# Fitting a nanobody to a PRD domain-containing protein

How can a binder cover greasy methionine, leucine and isoleucine side chains while satisfying the arginines and histidine that lie among them? That is the problem posed by this mostly helical site on a PRD domain-containing protein from Pasteurellaceae.

Target sequence: MQRFEILYQAKMIDKPVLHLISQLRQQLLQSGIDCKMSQVEMLLTHLAMALMRIRQNNIETVGLDAQSMQEIQSSEVYPQLLAYHHNMLALIQAEFPDLVIPESENSYLIANWYSLSLIRADCFKPIVLS

Starting nanobody: QVQLQESGGGLVQAGGSLRLSCKASGITFSLTEMTWYRQAPGKERELVALIASNGVGKTVDSVKGRFTISRDNVQNTVYLEMNNLKPEDTAVYYCNADDSSKYLFYWGQGTQVTVSS

This is the structural model for those sequences.
Amino acid sequence: MQRFEILYQAKMIDKPVLHLISQLRQQLLQSGIDCKMSQVEMLLTHLAMALMRIRQNNIETVGLDAQSMQEIQSSEVYPQLLAYHHNMLALIQAEFPDLVIPESENSYLIANWYSLSLIRADCFKPIVLS
Amino acid sequence: QVQLQESGGGLVQAGGSLRLSCKASGITFSLTEMTWYRQAPGKERELVALIASNGVGKTVDSVKGRFTISRDNVQNTVYLEMNNLKPEDTAVYYCNADDSSKYLFYWGQGTQVTVSS
């Protein structure tokens, strides 16, 4: 959390975004994901800054290319990746009920989850029920 | 191509001072968040200081009052001024650049700081 407290003090993010990041970090810790990992810091930073851009109507128009998205969607980690992503979207909806996440931003946020899965695949593999 | 080159590390006695530099190329430096991390042997990489693109710099509490982060957007360089150095400051210091508008995140190769007692 020190990084995000510094970003808040620097006025790069606001209190609602700081609160959302704190909640998501707590959920990740409960799932066994160490939030001190640089990949988790990157994911949370990119989310925090994306939320500030979207709320300020300052959005880049180009998302992840179709081939890269196909690779992610066909991976064995994709179902659990989507579960993390959907939980994140639920936190966003709770904090910002009227906010719409553009597909360009959504695609890169999904890519951030995929990058984390390459390091912590154990946290992204489905539970096999036989 | 993005490149981050740290310099200014070395061996210094406790109580001494060093100034680390990180020169960046291949990025829009004025729009990036710049961060110093450090990693001691056998330990995890930890945050030391961050300077936002708006020029506001902050340090973690453990180095507050001893370390200062600053940036020069003309020379595309971030600095870490380290004063009153202690043996526990011994680590490899890494520069990190984040242009979140493009989802870009880069590391430098690190510079060794060794503080002798």

All structures and binding effects described here come from computer prediction, not from experiment. Residues are numbered sequentially along each chain, without an antibody numbering scheme.

The nanobody has three variable loops, CDR1 to CDR3. At the start, CDR2 lies against the target's N-terminal stretch, while CDR3 reaches the helix carrying Met42 and His46. Each round mutates the working design, the best so far.

## Round 1

In CDR3, Ser100 rests against target Met49, and its backbone hydrogen-bonds to Arg53. What follows from changing serine 100 to phenylalanine?

Predicted affinity decreases sharply, and the starting nanobody remains the working design. The variant has no reliably modelled placement, so its contacts are unknown. A bulky ring may not fit where the loop runs so close to the target.

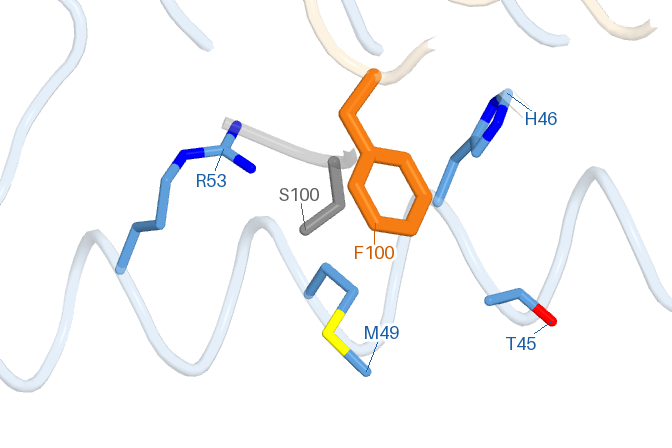
Serine 100 to phenylalanine, with the old side chain gray, the new one orange, and target Thr45, His46, Met49 and Arg53 blue. Each close-up shows one of several predicted models, with close polar atoms joined by dashes; the description keeps to bonds found in a majority of the models.

## Round 2

Ser30 in CDR1 has no lasting target contact, while Lys58 in CDR2 leans on target Ile6. How does the design fare with serine 30 to arginine plus lysine 58 to glutamate?

The pair is predicted to be advantageous and enters the working design. Arg30 finds no steady partner, and Glu58 still leans on Ile6. A negative charge may better suit the target helix bearing Arg3, but neither mutation is tested alone.

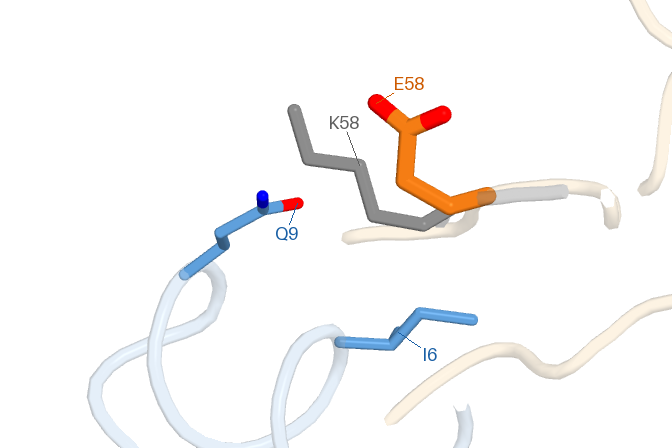
Lysine 58 to glutamate, beside target Ile6 and Gln9.

## Round 3

Within CDR3, Asp98 touches target Met42 and hydrogen-bonds to His46, which binder Leu104 only grazes. What is the effect of aspartate 98 to arginine with leucine 104 to methionine?

Together they are predicted to be severely damaging and are dropped. No dependable complex emerges. A long, positive arginine probably cannot replace aspartate as the histidine's partner, though the methionine could also contribute.

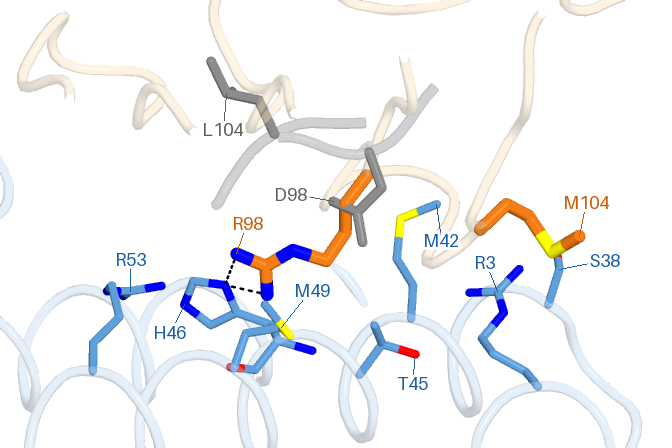
Aspartate 98 to arginine and leucine 104 to methionine, with target residues including Arg3, Met42 and His46.

## Round 4

Binder Leu104 makes only glancing contact with target His46. What does leucine 104 to tyrosine do by itself?

It brings a large decrease in predicted affinity, so leucine stays. The nanobody can no longer be placed with confidence. Perhaps leucine supports the shape of CDR3 in a way the larger ring cannot.

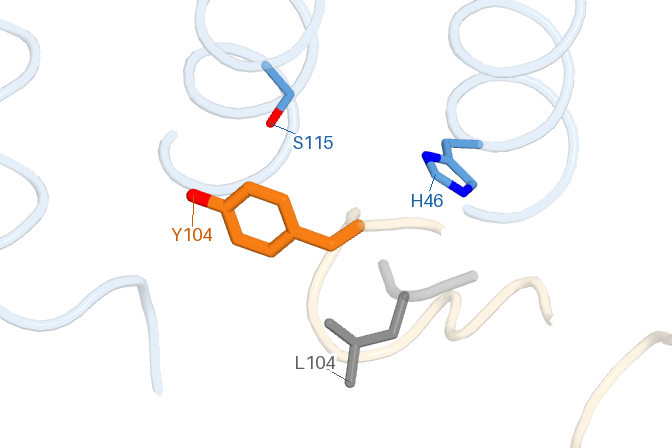
Leucine 104 to tyrosine, near target His46 and Ser115.

## Round 5

Thr28 in CDR1 has no consistent partner on the target. Does changing threonine 28 to aspartate matter?

Predicted affinity increases, and the mutation is carried forward. Asp28 has no consistent partner either, so contacts do not explain the gain. An effect on loop shape or overall charge is possible.

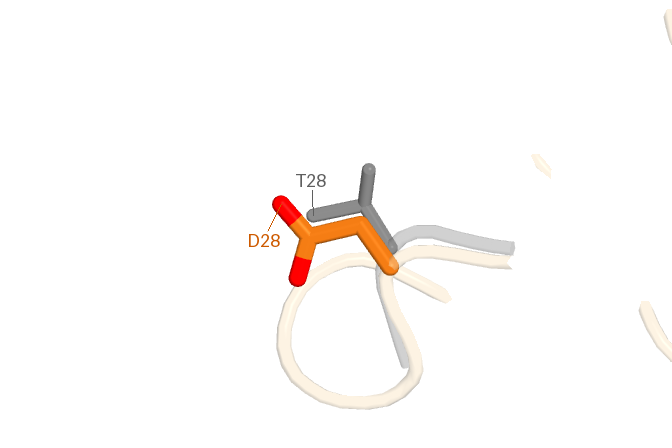
Threonine 28 to aspartate, with no target residue near enough to draw.

## Round 6

Leu50 in CDR2 nestles against target Arg3, Ile6 and Leu7, while binder Ser100 meets target Met49 and Arg53. What comes of leucine 50 to glutamate with serine 100 to aspartate?

The combination is predicted to be highly damaging, and neither mutation is kept. No trustworthy binding geometry is found. Burying a carboxylate beside Ile6 and Leu7 may cost more than nearby arginines repay, although the two mutations cannot be judged separately.

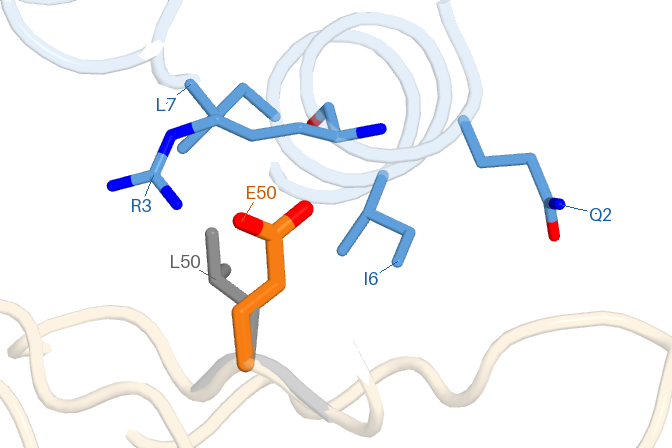
Leucine 50 to glutamate, overlaid on the earlier design's pose, with target Gln2, Arg3, Ile6 and Leu7.

## Round 7

The ring of Phe105 in CDR3 lies against target Met42 and His46. What happens when phenylalanine 105 to tyrosine adds a hydroxyl?

This mutation is predicted to be advantageous and joins the working design. Tyr105 keeps the same neighbours, and the binder's framework residue Tyr37 now also reaches Met42. Snugger packing around that methionine may account for the gain.

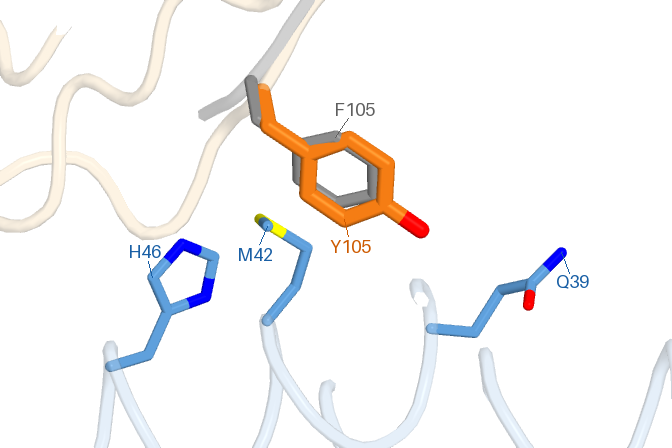
Phenylalanine 105 to tyrosine, with target Gln39, Met42 and His46.

## Round 8

Val56 in CDR2 covers target Ala10. How does valine 56 to threonine, similar in shape but more polar, compare?

Predicted affinity decreases, and valine is retained. Thr56 still touches Ala10, but an alanine side chain offers a hydroxyl nothing to bond with, so the wholly nonpolar valine is probably the better match.

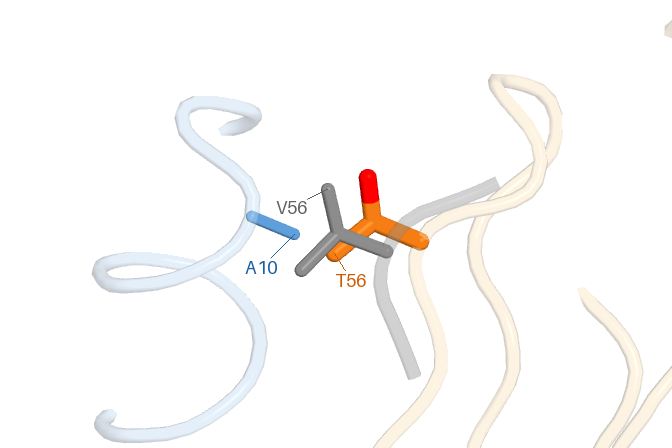
Valine 56 to threonine, next to target Ala10.

## Round 9

Ala52 in CDR2 sits against Met12 in a target loop. What results from alanine 52 to isoleucine?

The mutation is predicted to be strongly damaging and is discarded. Ile52 still meets Met12, but binder Asn54 loses its hydrogen bond to the target's Ala10 backbone. Binder Leu50 and Tyr37 also part from target Leu7 and Met42, respectively. The branched side chain seems to wedge the surfaces apart.

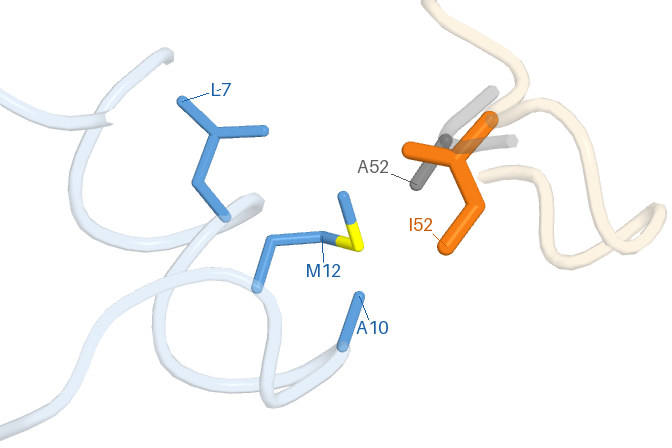
Alanine 52 to isoleucine, among target Leu7, Ala10 and Met12.

## Round 10

Binder Val56 contacts target Ala10, and binder Tyr105 contacts target Met42 and His46. What if valine 56 to threonine is combined with tyrosine 105 to phenylalanine?

Predicted affinity decreases steeply, leaving the working design unchanged. Thr56 stays on Ala10, while Phe105 touches target Gln39 and Met42. Binder Thr35 gains a hydrogen bond to target Arg3, but binder Tyr37 leaves Met42. The drawbacks implied by rounds 7 and 8 plausibly add together.

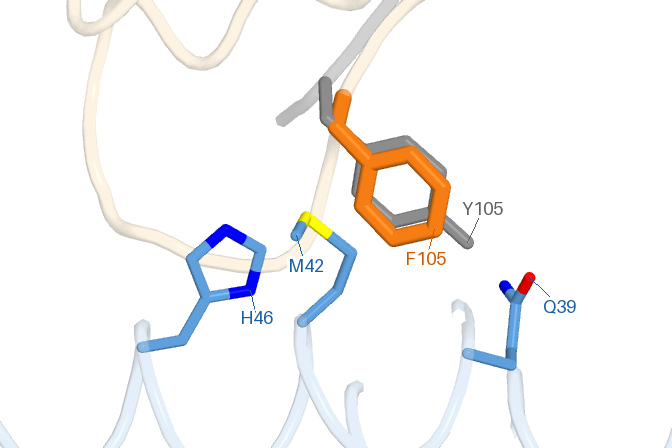
Tyrosine 105 to phenylalanine, with target Gln39, Met42 and His46.

## Round 11

Ser53 in CDR2 just brushes target Met12. How does the design respond to serine 53 to aspartate?

The change is predicted to be damaging, so serine remains. Asp53 likewise hardly reaches Met12. Binder Thr35 bonds to target Arg3 and binder Tyr103 meets target Asn112, while binder Tyr37 loses target Met42. An unpaired charge beside a nonpolar patch may be the cost.

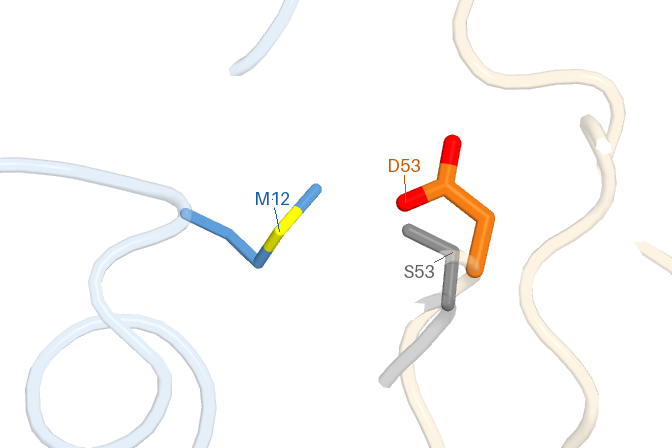
Serine 53 to aspartate, near target Met12.

## Round 12

Binder Glu58 rests on target Ile6, and binder Asp98 hydrogen-bonds to target His46. Where do glutamate 58 to valine and aspartate 98 to valine lead?

Predicted affinity decreases greatly, and both are rejected. Val58 touches target Ile6 and Gln9, and Val98 touches Met42 without bonding to His46. Binder Glu33 and Ser101 pick up target Leu7 and Thr61, respectively, but framework contacts with target Gln2, Ser38 and Met42 are lost. Added nonpolar contact may not make up for the histidine bond, though neither mutation is isolated.

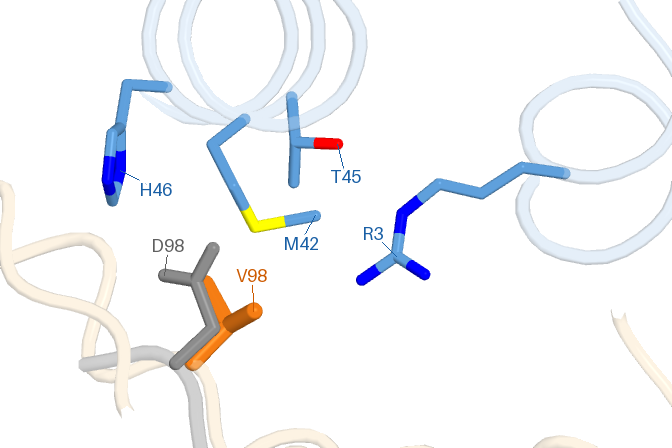
Aspartate 98 to valine, with target Arg3, Met42, Thr45 and His46.

## Round 13

Asp99 in CDR3 makes no persistent target contact, while binder Tyr105 lies on target Met42 and His46. What is the outcome of aspartate 99 to proline with tyrosine 105 to phenylalanine?

Predicted affinity increases, and the working design takes both. Pro99 has no steady target contact, and Phe105 touches target Gln39 and Met42. Binder Ser101 takes over target Met49 from Ser100, and the backbones of binder Ser101 and Lys102 bond to target Arg53 and His46, respectively. Binder Tyr37 releases Met42, and binder Tyr103 releases His46.

Since phenylalanine trails tyrosine in round 7, proline is the likelier source of the gain, perhaps because its rigid ring holds the loop in a favorable shape.

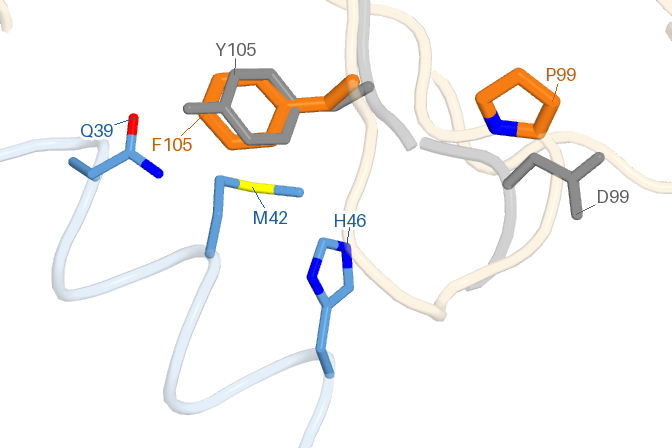
Tyrosine 105 to phenylalanine and aspartate 99 to proline, with target Gln39, Met42 and His46.

## Round 14

Binder Leu50 spans target Arg3, Ile6 and Leu7, and binder Phe105 covers target Gln39 and Met42. What do leucine 50 to isoleucine and phenylalanine 105 to glycine do together?

They are predicted to be very damaging and are not adopted. Ile50 misses Leu7, and Gly105 has no stable contact. Binder Asp98 gains packing against target His46, but the framework loses a hydrogen bond to target Glu41 and packing against Gln2. Both mutations probably leave nonpolar surface poorly covered, in unknown shares.

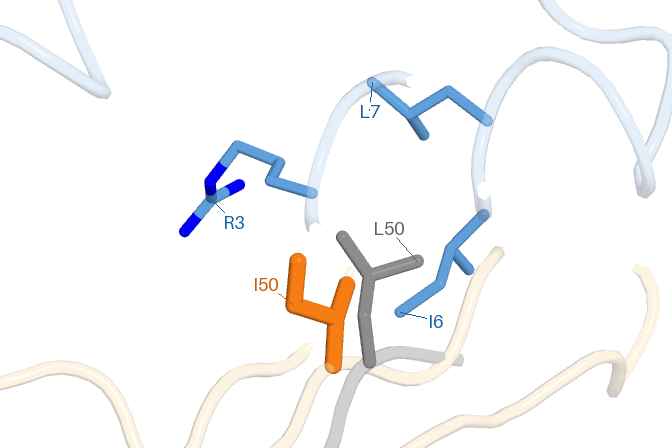
Leucine 50 to isoleucine, beside target Arg3, Ile6 and Leu7.

## Round 15

Binder Glu58 touches target Ile6, while binder Asp98 touches target Met42 and bonds to His46. How do glutamate 58 to proline and aspartate 98 to threonine fare?

A large decrease in predicted affinity follows, and the working design stands. The variant's position on the target is too uncertain to interpret. Proline may distort its strand, threonine may fall short of His46, or both.

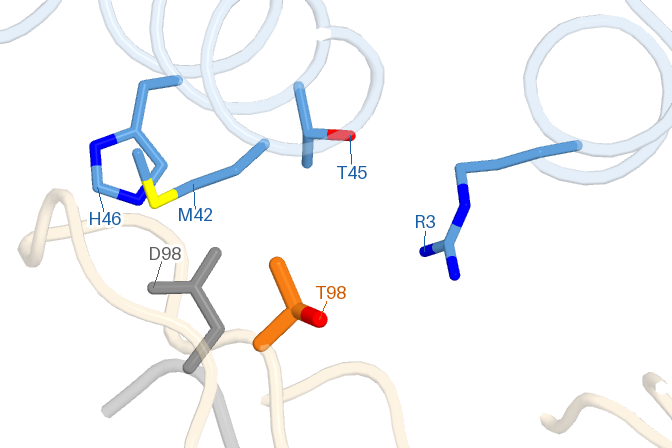
Aspartate 98 to threonine, with target Arg3, Met42, Thr45 and His46.

## What this target wants

The best design is that of round 13, with predicted affinity far above the start. It carries threonine 28 to aspartate, serine 30 to arginine, lysine 58 to glutamate and aspartate 99 to proline.

Final nanobody: QVQLQESGGGLVQAGGSLRLSCKASGIDFRLTEMTWYRQAPGKERELVALIASNGVGETVDSVKGRFTISRDNVQNTVYLEMNNLKPEDTAVYYCNADPSSKYLFYWGQGTQVTVSS

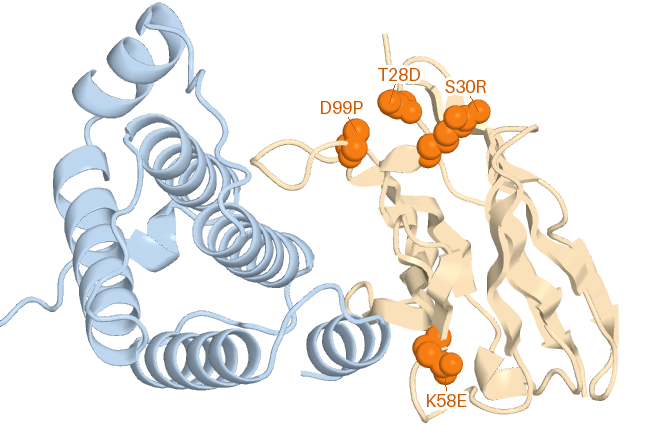
The final complex, with the target pale blue, the binder pale orange and side chains that differ from the start as orange spheres.

Against the target's N-terminal stretch, the predictions favor closely fitted nonpolar side chains on the binder: Leu50 over Ile6 and Leu7, a small Ala52 at Met12, and Val56 on Ala10. Polar binder residues surround them, with Glu33 forming a salt bridge to target Arg3, Tyr37 bonding to Arg3 and Glu41, and Asn54 to the Ala10 backbone.

In CDR3, they favor Asp98 as the partner of target His46 and an aromatic ring at 105 over target Met42. Proline at 99 accompanies a loop whose backbone bonds to target His46, Arg53 and Asn112. In that loop, Lys102 pairs with target Glu60, and Tyr103 lies against target Leu64, Tyr108 and Ala111.

The predictions disfavor extra bulk at binder positions 52, 100 and 104, a hydroxyl at 56 and a negative charge at 53. On the evidence of paired mutations only, they also argue against replacing Leu50 or Asp98, or removing the ring at 105.